# Substitutions in a minibinder against a Porphyromonas levii leucine-rich repeat protein

A tryptophan on a helix near the N-terminus is the most distinctive residue of this site on a leucine-rich repeat domain-containing protein from Porphyromonas levii. Beyond it lie loops rich in acidic residues and tyrosines. The starting design was a 91-residue minibinder that faced this surface with its strands and loops.

Target sequence: MNNRDYYQKLTDWSTYSSWPYSRLYDEYGVAYSSDGKVLLDASQIKVECYSIPQGTEVIASYAFDESSVRSIQISEGVVAIGDNAFANMENLEYISFPQSSLTHIGDCAFYSCEKLKRVEVPEGIYHLVGTFQCCYRLEHVILPNSLRLIDGAFRECYALENIVIPEGVEEIKNEAFKFSGLRL

Starting binder sequence: VDVRIVDAEVFAVGPDEFLVRVVVEIDSEDPFAAVRARFVTSNPNVRASKARTYAGRVRDGRMVVTVRLRVPEDADPRLDPPFTIVVEVID

A model of the two together, with the target as the first chain:
């Protein structure tokens, strides 16, 4: 069972925002919590490809806002991705999820990833909520058998012409495929 | 579609970095919305932020967005004048 409220608080950047909290910065300028477990801010990153290091457990809400990264590899051990964590990544073309650790993807996490063409959502994700809205070039989506809810997740995915909906999906709501390429 | 700021809370996350949680009221029946938001200030030592698009779930006519404010190291955000948050709906 996925407690969405718990993960939304766990990933909320404000959970970690009390100054003077120490931040660790990696060699690319990515800010982490002092224990290295929470990726807080990747907005200033300059590299084209970024691999989230082992030991990261949480990607905070809005963490990659303003980021120019084209390719992201999310390490095994990351359990939760916050709301809007990868929103508006204009150059993001590729993302890989952990194979088994991920249990939560926040609301609108990939909003307006305009160059993202393919995603494979890993097993253990139960809800997609606004997740890929305005991913204009998204054409290939693999959904996990664990998925139960699709809530607005593919709105304005103009290039999405086909998708396989797993049998376990219980709800498709709030115009999840509005303005998609699907022929219904 | 009208948008109105109904609450804002400022969090210091570093000596020169602030995150602002903004609650906007959106007169829309759409369960999802996107807004553009930026800070405006008349303080000459602080650069105005670029407008950014923020999407979210609308619940009970409200949406919560987070706006980043970074202050250059040679500016003092505790000096006048205060920041103003501008939010507009982009649909």
């Amino acid at each position: 069972m996925n407690n969405r409220d718990y993960y939304q608080k766990l990933t909320d950047w404000s959970t970690y925002s009390s100054w003077p909290y120490s931040r660790l910065y990696d060699e690319y300028g990515v800010a982490y919590s002092s224990d290295g477990k929470v990726l807080l801010d990747a907005s200033q990153i300059k590299v084209e490809c970024y691999s989230i290091p082992q030991g990261t457990e949480v990607i905070a809400s809005y963490a990659f806002d303003e980021s120019s990264v084209r390719s992201i590899q999310i390490s095994e051990g990351v359990v939760a991705i916050g709301d809007n964590a990868f929103a508006n990544m204009e150059n993001l073309e590729y993302i890989s999820f952990p194979q088994s650790s991920l249990t939560h993807i926040g609301d609108c996490a990939f909003y307006s990833c305009e160059k993202l063409k393919r995603v494979e959502v890993p097993e253990g994700i139960y809800h997609l909520v606004g997740t890929f809205q305005c991913c204009y070039r998204l054409e290939h989506v693999i959904l996990p058998n664990s998925l139960r809810l699709i809530d607005g997740a593919f709105r304005e995915c103009y290039a999405l012409e086909n998708i396989v909906i797993p049998e376990g999906v219980e709800e498709i709501k709030n115009e999840a495929f509005k303005f998609s390429g699907l022929r219904l | 579609v009208d948008v109105r700021i109904v609450d804002a809370e400022v969090f210091a996350v570093g000596p020169d970095e602030f995150l602002v949680r903004v609650v906007v009221e959106i007169d829309s029946e759409d369960p999802f919305a996107a807004v553009r938001a930026r800070f405006v200030t008349s303080n000459p030592n602080v650069r105005a932020s670029k407008a950014r698009t923020y999407a979210g779930r609308v619940r009970d006519g409200r949406m919560v967005v987070t706006v980043r404010l970074r202050v250059p190291e040679d500016a003092d955000p505790r000096l006048d004048p205060p920041f103003t948050i501008v939010v507009e709906v982009i649909d």

All structures and substitution effects described here were computed rather than measured. Each design was made from, and compared with, the best sequence up to that point, termed the parent.

## V65I

Binder V65, on strand 5, only grazed target Y62. When edited by V65I, the binder was predicted to bind about as strongly as the parent, which was retained. I65 made the same marginal contact, suggesting that the extra methyl group found little to engage.

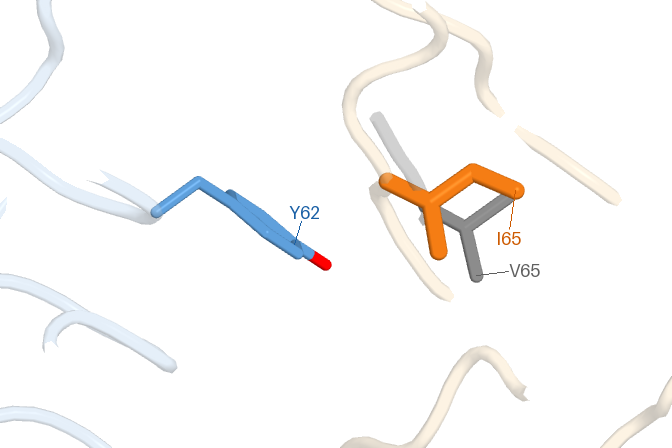
V65I beside target Y62, with the old side chain in gray, the new one in orange and target residues in blue. Each close-up shows one of several predicted models, with close polar atoms joined by dashes; the text follows the consensus of the predictions, so the two can differ.

## R21V

Binder R21, on strand 2, formed a salt bridge with target D12 and a hydrogen bond to target S14. In models of the complex, the R21V variant bound less favorably than the parent and was dropped. V21 had no stable partner, and binder R70 lost its links to target S43 and E66. Valine probably lacked both the reach and the charge to engage the aspartate.

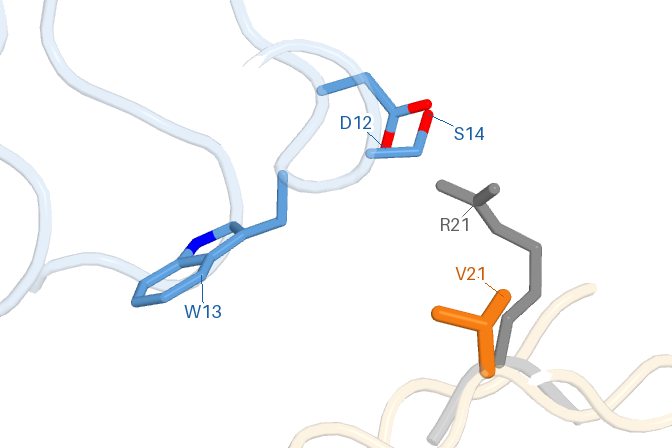
R21V with target D12, W13 and S14.

## R57I/T66Y

Binder R57, on strand 4, paired with target D151 but lay near the like-charged K173. Binder T66, on strand 5, packed against and hydrogen-bonded to target W13 and Y62. With R57I/T66Y swapped in, the design ended up a weaker predicted binder and was not kept.

I57 rested against target D107 and V129. Y66 retained the aromatic packing and hydrogen-bonded to target D12, while binder R21 lost its bonds to D12 and S14. The tyrosine may have displaced R21, although neither substitution was tested alone.

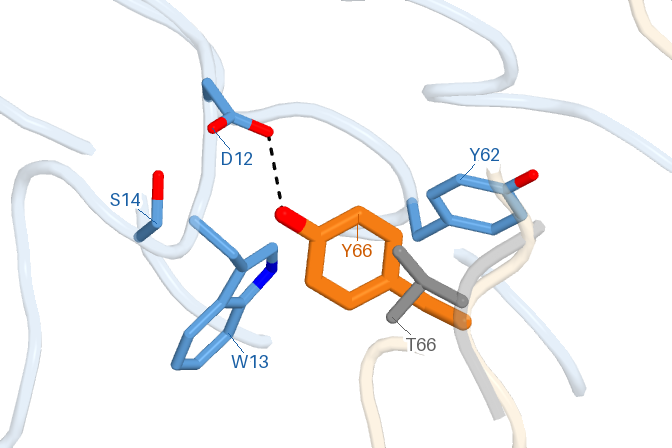
T66Y with target D12, W13, S14 and Y62.

## V20I/A55I

Binder V20, on strand 2, had no persistent target contact. Binder A55, on strand 4, sat against target C108 and Y111, with its backbone hydrogen-bonded to target N84. All told, the V20I/A55I variant was predicted to bind far more weakly, and it was discarded.

I55 kept the same partners and I20 gained none, so the contacts did not explain the large loss. Crowding at position 55 and disturbance of the binder's fold at position 20 were both possible.

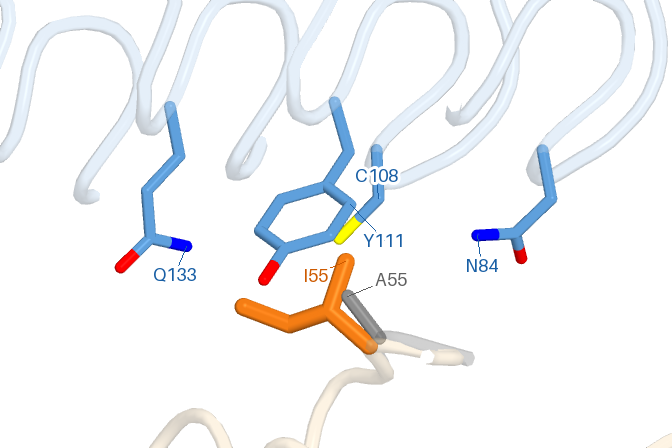
A55I with target N84, C108, Y111 and Q133.

## F32M/R59Y

Binder F32, on strand 3, covered a patch formed by target C108, V129, G130, D151, G152 and R155. Binder R59, in a loop, formed a salt bridge with target D107. Relative to the parent, F32M/R59Y made the modelled interaction weaker and was not adopted.

M32 reached only R155 of that patch, while Y59 hydrogen-bonded to target R4 and D107. A flexible methionine was probably a poor replacement for the broad ring, though the lost salt bridge could also have contributed.

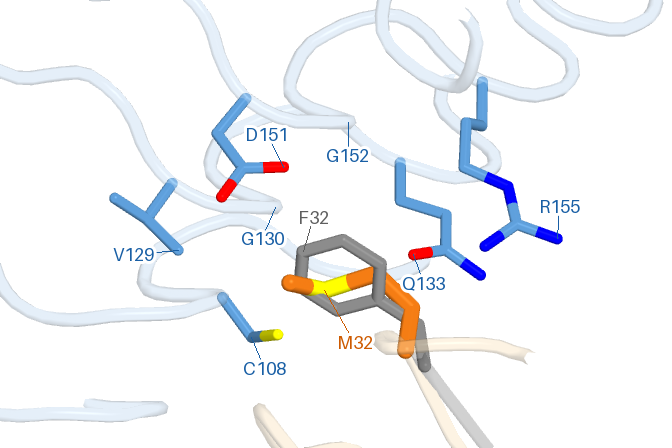
F32M with target C108, V129, G130, D151, G152 and R155.

## R52I/R68H

Binder R52, on strand 4, formed a salt bridge with target E66. Binder R68, on strand 5, paired with target D41 and hydrogen-bonded to the backbone of target Y62. For R52I/R68H, the prediction was worse binding, and the parent stood.

I52 merely brushed target Y62 and D65, and H68 lay against target W13. Binder K50 took up a salt bridge with E66, while binder R70 lost its own. Removing positive charge opposite an acidic surface was the likely cost.

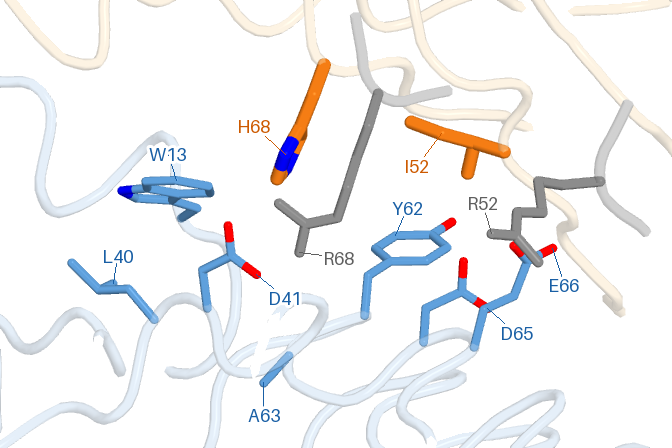
R52I and R68H with target W13, D41, Y62, D65 and E66.

## P15I

Binder P15, in the loop after strand 1, rested on target W19. With the P15I substitution, the binder was expected to bind about as strongly as before, so the parent was unchanged. I15 had no lasting target contact, while the backbone of binder V13 gained a hydrogen bond to target R23. The proline's contact with W19 thus appeared dispensable.

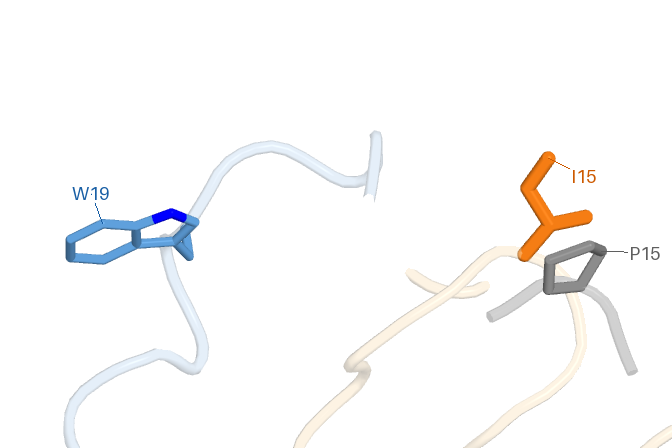
P15I with target W19.

## R52Q

This design changed only binder R52, which both lay against target E66 and paired with its charge. In the modelled complex, R52Q bound less favorably than the parent and was set aside. Q52 made only glancing contact with target D65 and E66, and binder R70 also lost its salt bridge to E66. A polar but neutral side chain did not suffice, suggesting that this position needed arginine's charge or length.

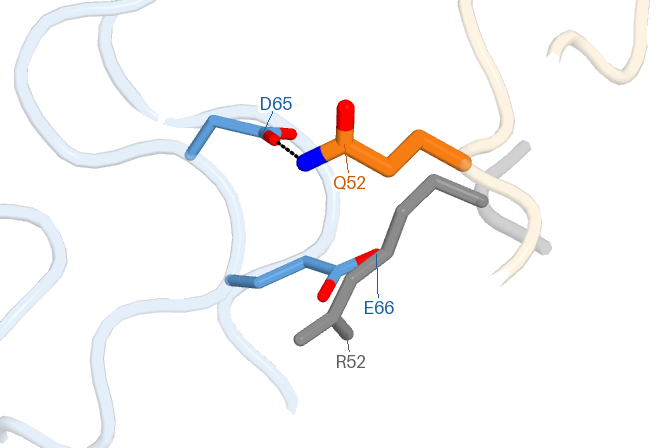
R52Q with target D65 and E66.

## G14F/F32Q

Binder G14, in a loop, scarcely reached target W19, whereas binder F32 occupied the patch around target V129 and G152. Swapping in G14F/F32Q gave a far weaker predicted binder, which was not carried forward.

The binder shifted on the target. F14 met target R23 and L40, and Q32 hydrogen-bonded to target Q133 and R155 but left most of the patch uncovered. As with methionine, losing the ring was a plausible cause, but the new bulk at position 14 may also have driven the shift.

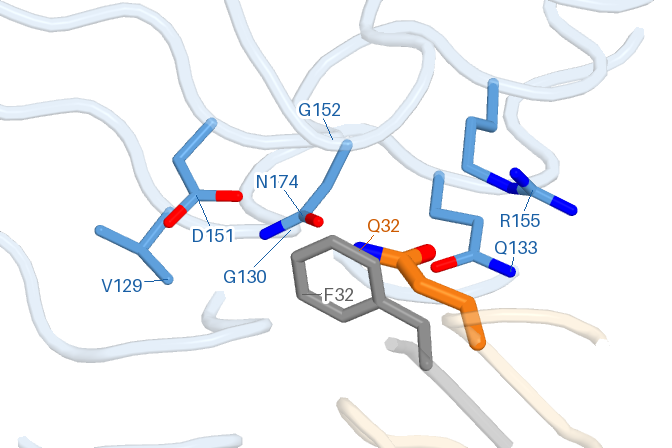
F32Q with target V129, G130, Q133, D151, G152 and R155.

## A34W

Binder A34, on strand 3, lay just within reach of target Y111. Overall, the A34W variant was computed to bind far more weakly and was rejected. It could not be placed reliably on the target, so no new contacts could be assigned. The large indole may have had no room where a methyl group had fitted.

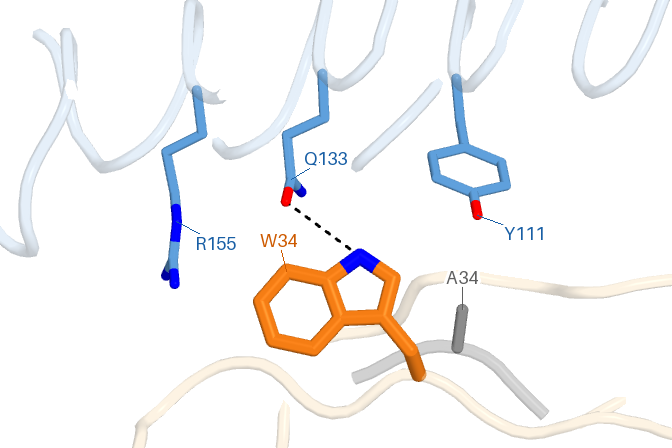
A34W with target Y111, Q133 and R155.

## Y54S

Binder Y54, on strand 4, leaned against target Y62. Relative to the parent, Y54S made the predicted interaction neither clearly stronger nor weaker, and it was not retained. S54 still touched Y62 and added a hydrogen bond to it, perhaps offsetting the missing ring. The salt bridge from binder R70 to target E66 disappeared without evident cost.

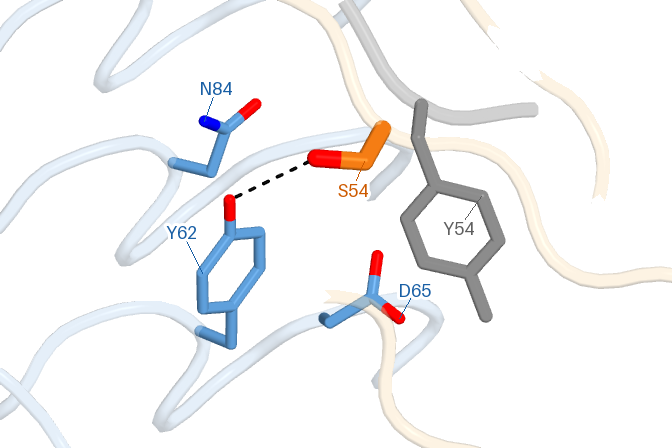
Y54S with target Y62, D65 and N84.

## P15F/D30R

In separate binder loops, P15 contacted target W19 and D30 formed a salt bridge with target R155. For P15F/D30R, the computed verdict was worse binding, leaving the parent in place.

F15 only skimmed target Y21, while R30 brought positive charge close to target R155 and K178. Because position 15 had tolerated isoleucine, the switch from attraction to repulsion at position 30 was the likelier cause, though it was not isolated.

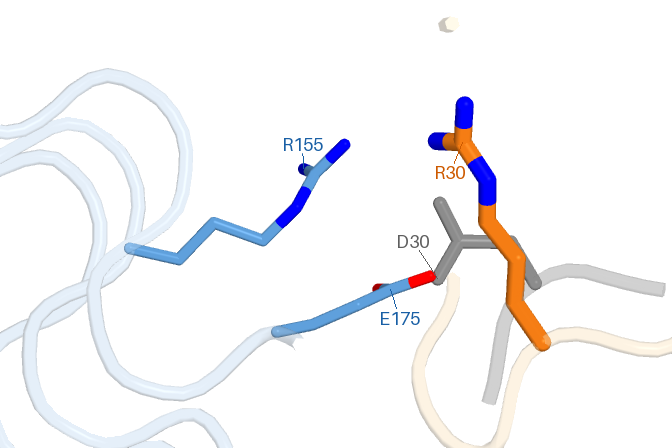
D30R with target R155 and E175.

## E17R/A55G

Binder E17, on strand 2, paired with target R23 but sat near the similarly charged target D41. Binder A55 packed against target C108 and Y111. When edited by E17R/A55G, the binder was predicted to bind more strongly, and this design became the parent.

R17 formed a salt bridge with D41. G55 gave up the alanine's packing but kept the backbone hydrogen bond to target N84, and binder R68 gained contacts with target S43 and D65. Relief of charge repulsion, a closer fit allowed by glycine, or both could have accounted for the gain.

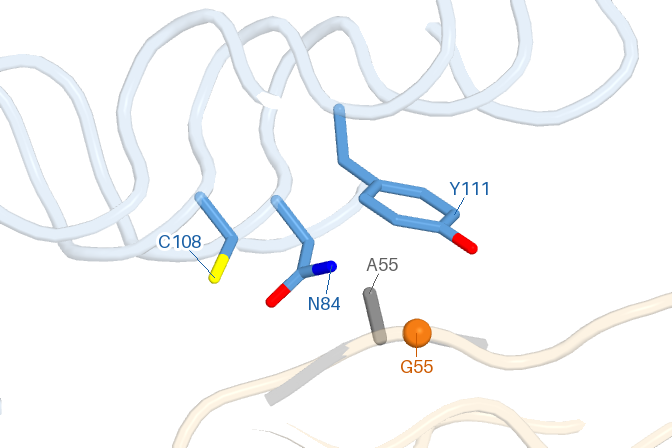
A55G with target N84, C108 and Y111.

## F11I/R68H

Binder F11, on strand 1, lay against target W13 and S14. Binder R68 now formed salt bridges with target D41 and D65, touched S43, and hydrogen-bonded to the target backbone at Y62 and D65. In models of the complex, F11I/R68H bound less favorably than the new parent and was dropped.

I11 contacted target W13 and S17. H68 kept the bond to Y62 and touched D65 but made no salt bridges, as expected of a shorter, mostly neutral side chain. That loss probably mattered, although a cost from F11I could not be excluded.

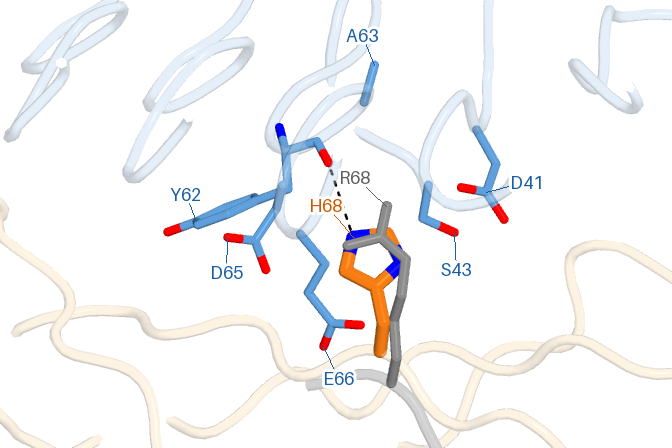
R68H with target D41, S43, Y62 and D65.

## P15D

In the current parent, binder P15 no longer held a consistent contact with the target. With P15D swapped in, the design ended up a stronger predicted binder and replaced the parent. D15 had no stable target partner either, so direct contacts did not explain the improvement. An effect on loop conformation or longer-range electrostatics was conceivable.

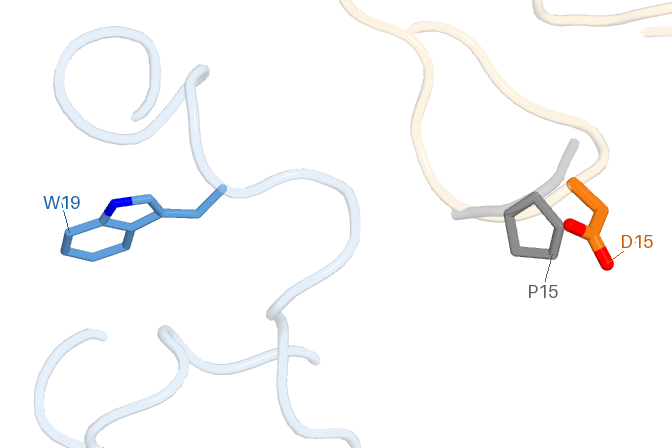
P15D with target W19.

## P31R/T66A

Binder P31, in a loop, rested against target N174. Binder T66 hydrogen-bonded to target W13 and packed against both W13 and Y62. All told, the P31R/T66A variant was predicted to bind more weakly and was not kept.

R31 lay near the positive charge of target K173. A66 retained only Y62, and binder R21 also lost touch with W13, although binder V13 gained it. Charge repulsion and a looser hold on the tryptophan were both plausible causes.

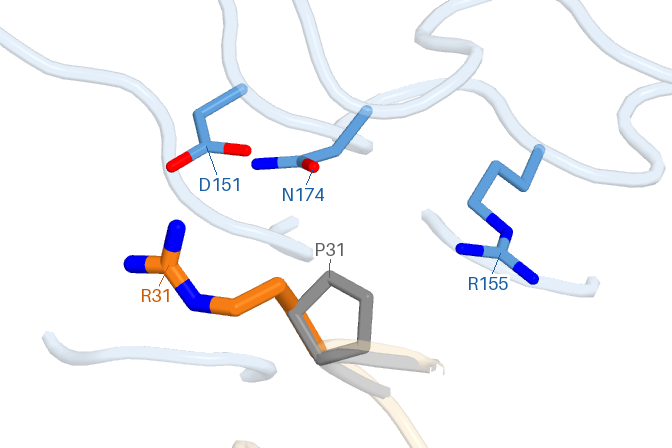
P31R with target D151, R155 and N174.

## D30T/T66A

Binder D30 paired with target R155, and binder T66 spanned target W13 and Y62. Relative to the parent, D30T/T66A made the computed interaction weaker, so the parent was retained.

T30 found no steady partner, and nearby binder F32 lost contact with R155. A66 again touched only Y62. Both designs containing T66A lost ground, consistent with a role for the threonine, but each also altered the binder loop at position 30 or 31.

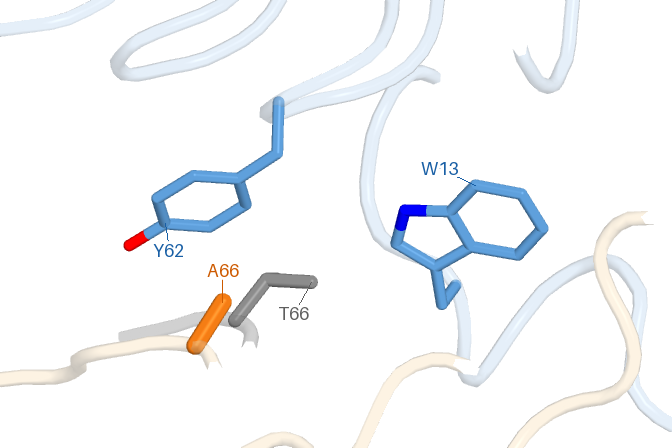
T66A with target W13 and Y62.

## P15D/E17R/A55G and the preferences of the site

The best design overall carried P15D/E17R/A55G. It was predicted to bind far better than the starting design, and its interface was modelled with confidence.

Final binder sequence: VDVRIVDAEVFAVGDDRFLVRVVVEIDSEDPFAAVRARFVTSNPNVRASKARTYGGRVRDGRMVVTVRLRVPEDADPRLDPPFTIVVEVID

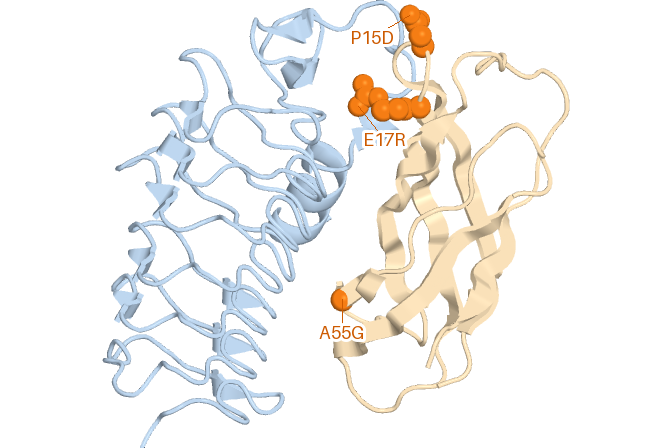
The final complex, with the target in pale blue, the binder in pale orange and the side chains changed by P15D/E17R/A55G as orange spheres.

The predictions favored long, positively charged side chains opposite the target's acidic loops. Binder R21 paired with target D12, R52 with D65 and E66, R68 with D41 and D65, and R59 with D107. Single substitutions supported R21 and R52, whereas the evidence for R59 and R68 came from paired changes. Binder R17 arrived in a favorable pair, although in the final model it lay against target Q44 instead of D41. Near target R155 the charge preference reversed, favoring an acid at binder position 30.

For packing, the models favored an aromatic ring at binder position 32, over the patch around target V129 and G152. Target W13 was surrounded by binder F11, L19, R21 and T66, with the threonine supplying a hydrogen bond. Small residues appeared to suit binder positions 34 and 55, near target Y111. Aspartate was preferred at binder position 15 for reasons the contacts did not reveal, and positions 54 and 65 tolerated the changes tried.

The predictions disfavored designs that removed the binder's salt-bridging arginines, replaced F32 or T66, added bulk near target Y111, or placed positive charge at binder position 30 or 31, facing target R155, K173 and K178.